# Substitutions in an antibody Fv modelled against the antidote protein HigA

## The starting design

The starting design was an antibody Fv directed at HigA, an addiction module antidote protein from Pseudomonadota.

Target sequence: MKNLEALHPGMVLKTMFLEPLKLSVYRVAKDIHVPQTRLSQIIAGERAITPDTALRLSKYFGLEEIFWLELQAVYDLAKQKALMKEELDAIQPFQPKNL

Starting design: VH: DVQLQESGPSLVKPSQTLSLTCSVTGDSVSTGQWSWIRKFPGNRLEYMGYVYNDDYTNYNPSLKSRISITRDTSKNQYYLDLNSVTTEDTATYYCANLLKYYWGQGTLVTVSA VL: DIVLTQSPATLSVTPGNSVSLSCRASQSVYNLLHWYQQKSHESPRLLIKFASIRNSGIPSRFSGSGSGTDFTLSINSVETEDFGMYFCQQLNLDETTFGGGTKLEIK

Predicted starting complex, target first:
């Protein structure tokens, strides 16, 4: 179990929807009209969920429209912060009083 | 705006069936996950079950033998039937969509002789 | 079955002070944990989605953190309207559960 990959939206799609509902990637891809490889890559953690895919999945599963994009943003920010912590720490907040 | 409103009896006698209706406006019950949740005296929340696309259902195992959740898409309503109630089923009952975060106002049902 | 354990059961606070509420899952739920507020005679109000995302319209004094098994809801500078029950919830299509709740009350 990887801590970072446990938060990837593809893992949420797999564990929260596909596995409990016993749905195949093939069936979902067919039903939402996208290439099977797109969903396979998302579930493998290799591809981000874009707005197009997010809207299709939210419609399909009965979710609010922002559902997948919020998950993707949380994942992307956590990953990027881990990669650039020192660069972020070097940035000083804007200080209007020093103008 | 999406609204959920519970309706039904406020008093039910032991051994009877508790039957509640959730009326939905602003969204369709024909798709999505439509749930029932109850809150006991003492403020504990309990997930009861849902009805989903194609009338797929999921029920809390503790209730599975006596619960039924159904829908009527022509009326845009979904229903709770809880059989063989006891005083321990006294609670405030909520209809909810836990994936879109809709909640009804809740209705108190008292089970008493 | 996934059990969510909330602590403390009751938390007394003077308005203006900050508090933290704990929710612990019996097994990993990743970031699939929501926080709700429920005041007397009202329905639950969604505060935090996916452990850390504030729901639309929720004041910035509310924030959430954690992943896996340990989660925290923080309220900076508690206001009088914040008193009530707080529940954590994990979302699983087969096994949705709620925590036992924390009552936030005036000290």
């Amino acid at each position: 179990m990887k801590n970072l990959e446990a938060l990837h939206p593809g893992m949420v799609l797999k564990t929260m929807f596909l596995e409990p509902l016993k749905l195949s990637v093939y069936r979902v891809a067919k039903d939402i009209h996208v290439p099977q490889t797109r969903l396979s890559q998302i579930i493998a953690g290799e591809r981000a969920i874009t707005p197009d895919t997010a809207l299709r999945l939210s419609k399909y599963f009965g979710l609010e429209e922002i559902f997948w994009l919020e998950l993707q943003a949380v994942y992307d920010l956590a990953k990027q912060k881990a990669l650039m912590k020192e660069e972020l720490d070097a940035i000083q907040p804007f200080q209007p009083k020093n103008l | 705006d999406v609204q959920l409103q519970e309706s039904g009896p406020s008093l039910v006698k032991p051994s009877q069936t508790l039957s509640l209706t959730c009326s939905v406006t602003g969204d369709s019950v024909s798709t999505g996950q439509w749930s029932w949740i109850r809150k006991f005296p003492g403020n504990r929340l309990e997930y009861m079950g849902y009805v989903y696309n194609d009338d797929y259902t999921n029920y809390n195992p503790s209730l599975k033998s006596r619960i039924s959740i159904t829908r009527d898409t022509s009326k845009n309503q979904y229903y709770l039937d809880l059989n063989s109630v006891t005083t321990e089923d006294t609670a405030t009952y909520y209809c909810a969509n836990l994936l879109k975060y809709y909640w009804g106002q809740g209705t108190l049902v008292t089970v008493s002789a | 079955d996934i059990v969510l354990t909330q602590s403390p059961a009751t938390l007394s606070v003077t308005p203006g002070n900050s508090v933290s509420l704990s929710c612990r899952a019996s097994q990993s739920v990743y970031n699939l944990l929501h926080w709700y507020q429920q005041k007397s005679h009202e329905s639950p109000r969604l505060l935090i989605k996916f452990a850390s995302i504030r729901n639309s319209g929720i004041p910035s004094r509310f924030s959430g953190s954690g992943s896996g098994t340990d989660f925290t809801l923080s309220i900076n500078s508690v206001e009088t309207e914040d008193f009530g029950m707080y529940f954590c919830q994990q979302l699983n299509l087969d096994e949705t559960t709620f925590g036992g709740g924390t009552k936030l009350e005036i000290k």

All structures were predicted, and effects on binding were computed from them rather than measured. Numbering is sequential along each chain, and binder residues are labelled heavy or light.

Heavy Tyr52 and Tyr56 lay against target Leu21, and heavy Leu99, Lys100 and Tyr101 followed the target loop from Gly62 to Glu64. Light Tyr30 met target Leu7, while light Leu32, Leu91 and Leu93 gathered around target Met16. Light Phe50 and Ile53 covered the target helix spanning Phe67 to Val74, and light Lys49 formed salt bridges with target Glu64 and Glu70.

## Light N31Q

With light N31Q, recognition of the target was predicted to improve greatly. Light Asn31 had only grazed target Leu7, Leu71 and Val74. Glutamine packed against target Ala6, Leu71 and Val74 and hydrogen-bonded to the Leu7 backbone, suggesting that an extra methylene brought the amide within reach. Although light Leu91 and Asp94 lost their packing on target Met16 and Pro20, the substitution was kept.

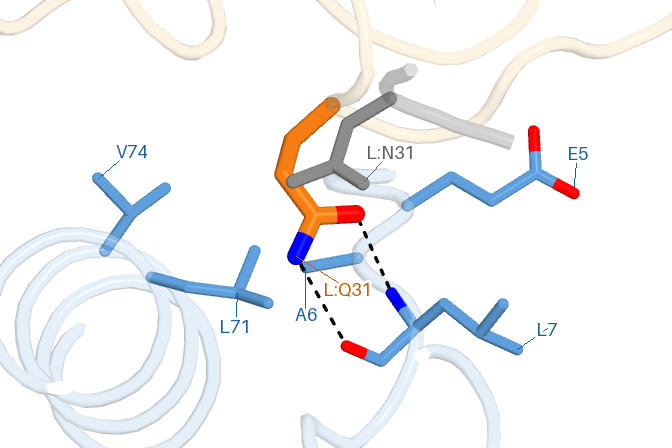
Light N31Q beside target Glu5, Ala6, Leu7, Leu71 and Val74, with the old side chain gray, the new one orange and target residues blue. The close-ups each come from a single predicted structure, whose polar contacts are dashed; the text counts only contacts that most of the models share.

## Light S28Y

Versus the best design so far, the light S28Y mutant was probably an equally good binder, by prediction. Serine had hydrogen-bonded to target Glu5, whereas tyrosine packed on target Leu4 and bonded to its backbone. The exchange appeared to be an even one, and serine stayed.

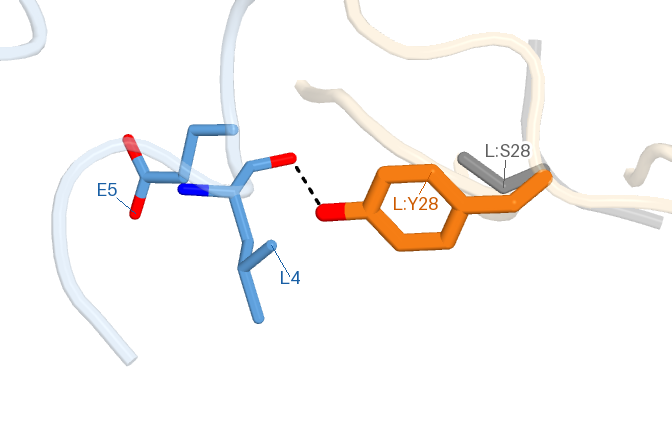
Light S28Y with target Leu4 and Glu5.

## Heavy D55G/L99F

Carrying heavy D55G/L99F, the modelled complex appeared more stable than the best design so far. Heavy Phe99 preserved the leucine's packing on target Leu63 and its backbone hydrogen bond with Glu64, and also reached Phe17 and Phe67. The larger ring plausibly filled this hydrophobic patch better. Heavy position 55 had no steady contact in either form, but its contribution was not tested separately. Both substitutions were carried forward.

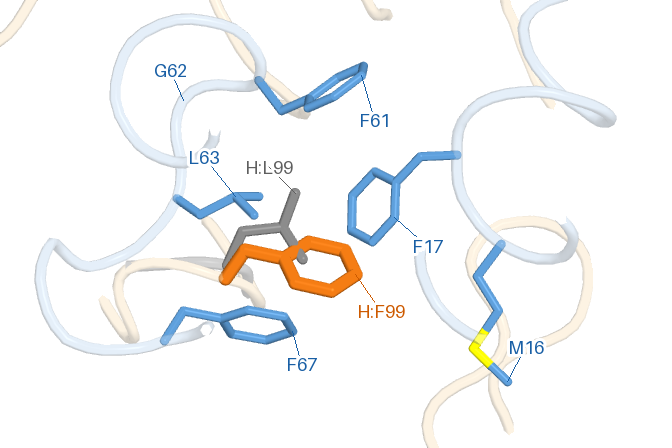
Heavy L99F among target Met16, Phe17, Phe61, Gly62, Leu63 and Phe67.

## Heavy F99I and light L93I

Heavy F99I with light L93I was predicted to make a much poorer binder than the best design so far. Heavy Ile99 retained target Leu63 and Phe67 but lost Phe17 and the backbone bond to Glu64. Light Ile93 still touched target Met16 but exchanged Pro20 and Leu21 for Phe17. Either β-branched side chain may have fitted badly, and the pair was dropped.

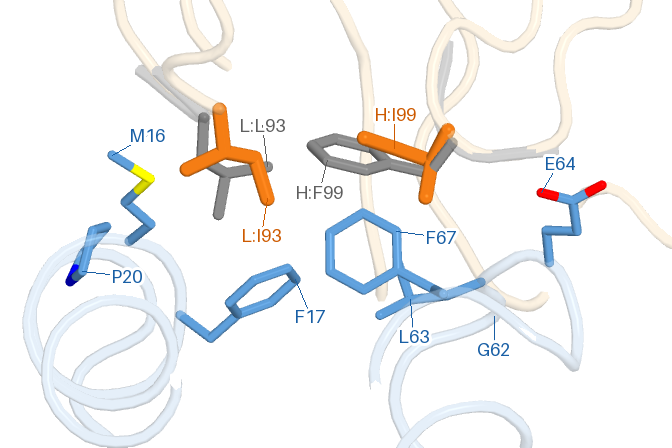
Heavy F99I and light L93I with target Met16, Phe17, Pro20, Gly62, Leu63, Glu64 and Phe67.

## Light F50G

Light F50G was followed by a severe impairment of computed binding. The ring had covered target Phe67, Glu70 and Leu71, while glycine made no lasting contact. The pose shifted: light Tyr30 moved from target Leu7 to Met11 and Thr15, and heavy Phe99 lost target Phe67 and its bond to Glu64. Light Phe50 therefore seemed to anchor the Fv, and it was retained.

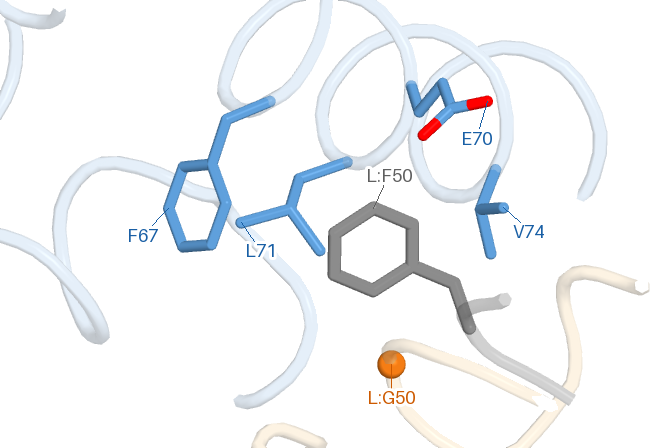
Light F50G facing target Phe67, Glu70, Leu71 and Val74.

## Heavy K100R and light Q31N

With heavy K100R and light Q31N, recognition was expected to deteriorate sharply. Heavy Arg100 kept the lysine's packing on target Gly62 and Leu63 and added a hydrogen bond to the Gly62 backbone. Light Asn31, however, lost the bond to target Leu7 and only brushed the surface. Since this reversed the earlier gain, it was the likelier cause. Neither substitution was kept.

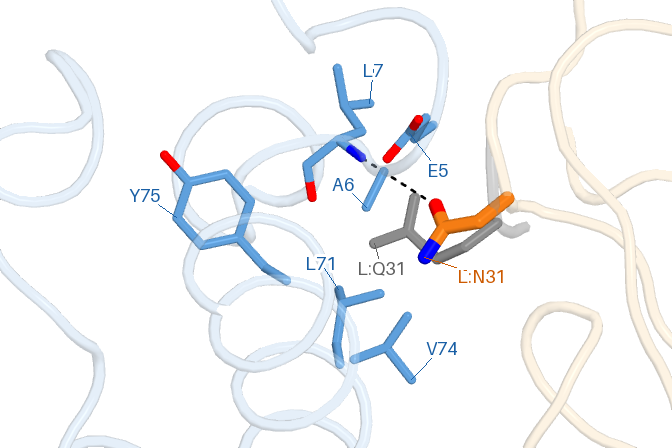
Light Q31N with target Glu5, Ala6, Leu7, Leu71, Val74 and Tyr75.

## Light Y30S/L91M

The light Y30S/L91M mutant was predicted to be a weaker binder than the best design so far. Light Ser30 held target Leu7 but gave up Ala6. Light Met91 packed on target Met16 and Phe67, which leucine had scarcely reached. Losing the ring may have outweighed that added packing, although the effects were not separated. The mutant was set aside.

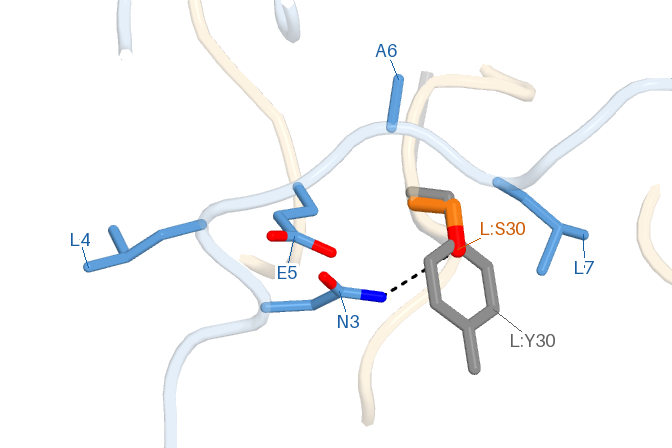
Light Y30S alongside target Asn3, Leu4, Glu5, Ala6 and Leu7.

## Heavy K100S/Y101F

Carrying heavy K100S/Y101F, the predicted complex appeared far less stable and was not pursued. Heavy Lys100 had lain on target Gly62 and Leu63, and heavy Tyr101 on Glu64. The mutant could not be placed reliably, so its contacts could not show whether the shorter side chain or the missing hydroxyl mattered.

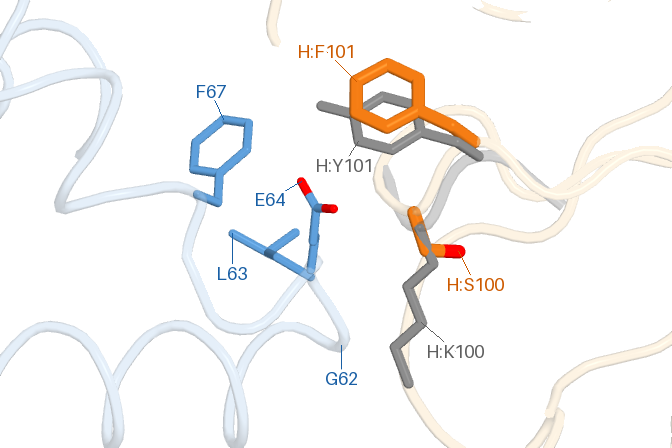
Heavy K100S/Y101F, laid onto the earlier design's pose, with target Gly62, Leu63, Glu64 and Phe67.

## Light Q31V

Against the best design so far, light Q31V was predicted to leave a far poorer binder. Valine touched only target Val74, losing Ala6, Leu71 and the hydrogen bond to Leu7, and light Tyr30 also left Ala6. Together with the asparagine result, this suggested that the site needed both length and a polar tip. Glutamine remained.

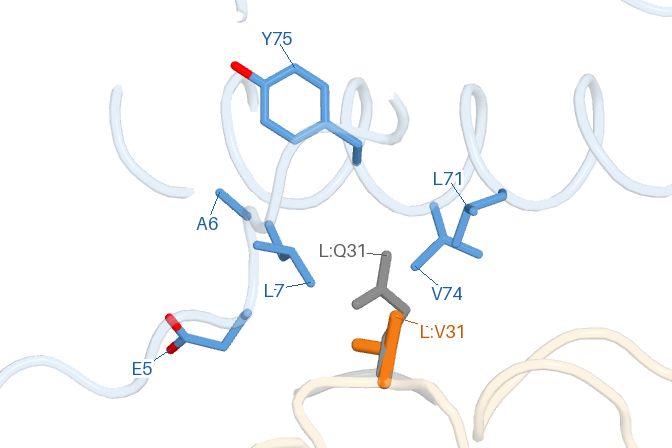
Light Q31V with target Glu5, Ala6, Leu7, Leu71, Val74 and Tyr75.

## Heavy Y56D/Y101F

Heavy Y56D/Y101F brought a large impairment of modelled binding and was discarded. Heavy Tyr56 had skimmed target Leu21 and heavy Tyr101 had packed on Glu64, but neither replacement held a contact. As the pose moved, heavy Phe99 lost target Phe67 and its Glu64 bond, and heavy Lys100 lost Gly62. Both mutants containing heavy Y101F thus disturbed the pose, hinting at a role for the hydroxyl, though it was never removed alone.

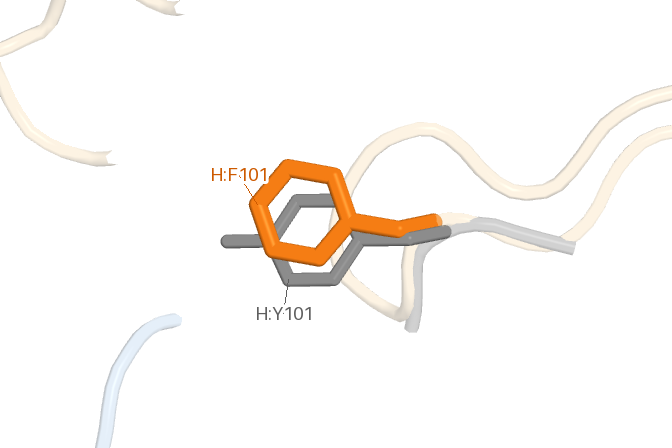
Heavy Y101F, with the old binder laid onto the new pose and no target residue near enough to draw.

## Light Y30K/L32F/I53L

With light Y30K/L32F/I53L, predicted recognition deteriorated steeply. Light Lys30 lost target Ala6 and light Leu53 lost Val74, while light Phe32 spread from Val12 to Leu7 and Met16. Light Gln31 came away from target Leu71 and Val74, and light Phe50 from Glu70. The new bulk may have displaced its neighbours, but no single cause was isolated. None of the substitutions was adopted.

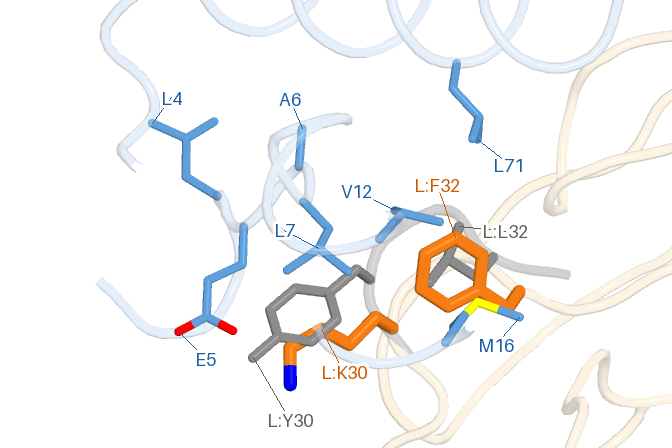
Light Y30K/L32F with target Leu4, Glu5, Ala6, Leu7, Val12, Met16 and Leu71.

## Heavy Y101N and light S28R/I53A

The mutant combining heavy Y101N with light S28R/I53A was probably a much weaker binder, according to the prediction, and was dropped. Light Arg28 gained a salt bridge with target Glu5, where serine had no steady contact in this model. However, heavy Asn101 lost target Glu64, light Ala53 lost Val74 and heavy Phe99 lost Phe17. The added charge pair apparently could not offset the lost packing.

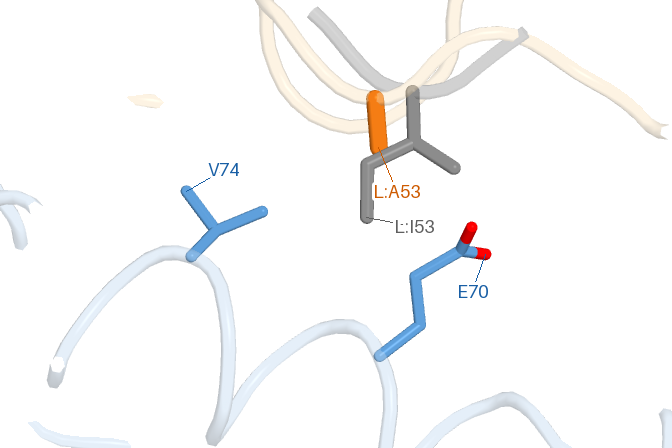
Light I53A beside target Glu70 and Val74.

## Heavy N97L and light L32I

Carrying heavy N97L and light L32I, the computed complex appeared much less stable, and neither was kept. Heavy Leu97 lost the asparagine's faint contact with target Gly62, while light Ile32 added Met16 and Leu71 to Val12. Nearby, heavy Lys100 moved from target Gly62 to Glu64, and light Asn92 replaced light Leu93 on Met16. These changes did not clearly explain so large a decline.

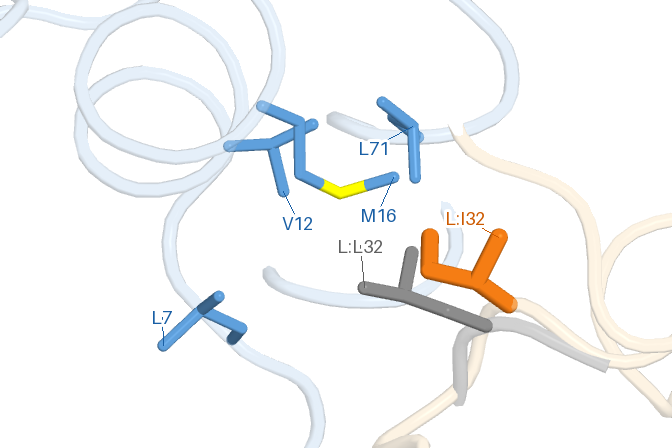
Light L32I with target Leu7, Val12, Met16 and Leu71.

## Heavy Q33F/Y52F and light I53V

Heavy Q33F/Y52F with light I53V was predicted to give a better binder than the best design so far. Heavy Gln33 had made no steady contact, but phenylalanine packed against target Phe17, Leu21, Phe61 and Leu63. Heavy Phe52 gave up the tyrosine's bond to the target Phe61 backbone while packing on Leu21 and Phe61. Light Val53 kept target Glu70 and lost Val74. Burial of the new ring at heavy position 33 was a plausible, though unisolated, source of the gain. All three were carried forward.

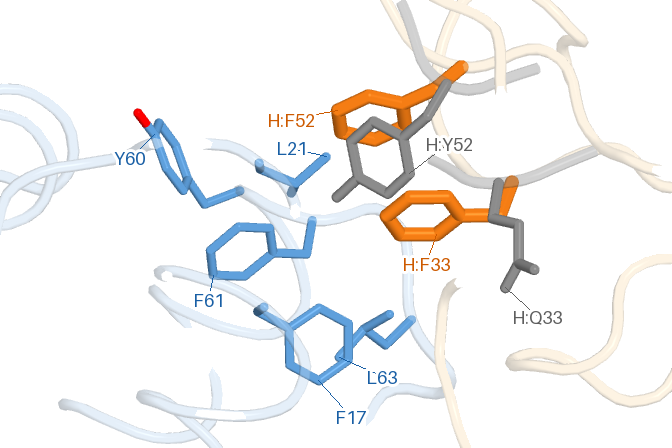
Heavy Q33F/Y52F against target Phe17, Leu21, Tyr60, Phe61 and Leu63.

## Light L93S

Light L93S had essentially no net effect on predicted binding. Serine gave up the leucine's packing on target Met16, Phe17, Pro20 and Leu21, while heavy Tyr56 gained a hydrogen bond to the Pro20 backbone. That bond may have compensated, or the packing may have contributed little. Leucine was retained.

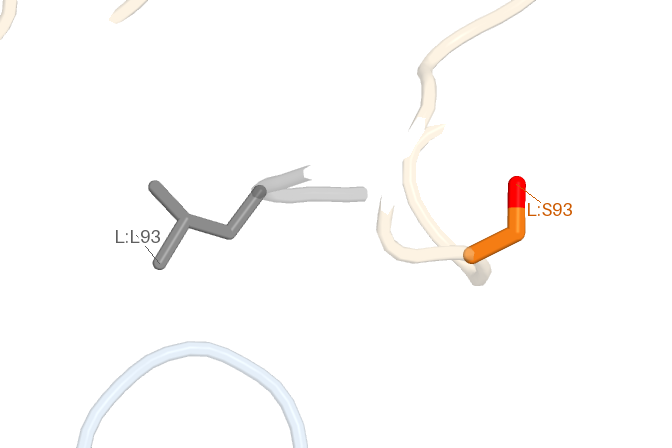
Light L93S, with the old binder laid onto the new pose and no target residue within drawing range.

## The final design

The best design overall carried heavy Q33F/Y52F/D55G/L99F and light N31Q/I53V. It was predicted to bind far better than the start, through a confidently modelled interface.

Final design: VH: DVQLQESGPSLVKPSQTLSLTCSVTGDSVSTGFWSWIRKFPGNRLEYMGYVFNDGYTNYNPSLKSRISITRDTSKNQYYLDLNSVTTEDTATYYCANLFKYYWGQGTLVTVSA VL: DIVLTQSPATLSVTPGNSVSLSCRASQSVYQLLHWYQQKSHESPRLLIKFASVRNSGIPSRFSGSGSGTDFTLSINSVETEDFGMYFCQQLNLDETTFGGGTKLEIK

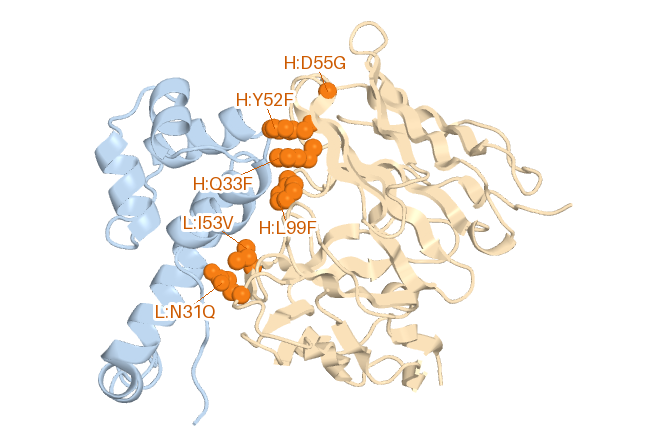
The final complex, with the target pale blue, the binder pale orange and side chains that differ from the start as orange spheres.

## What the predictions favored

The clearest single-position preferences were light Gln31, long and polar enough to reach the target Leu7 backbone, and light Phe50, covering target Phe67 and Leu71. Combined substitutions also favored phenylalanines at heavy positions 33, 52 and 99, over the hydrophobic surface of target Phe17, Leu21, Phe61, Leu63 and Phe67. Light Lys49 still paired with target Glu64 and Glu70, but was never varied.

The predictions argued against shortening light Gln31 or removing the ring of light Phe50. Less directly, they favored keeping heavy Lys100 and Tyr101 along the target's Gly62 to Glu64 loop, and light Tyr30 and Leu32 near target Leu7 and Val12. Light positions 28 and 93 each tolerated a very different side chain, and extra contacts alone did not ensure better predicted binding.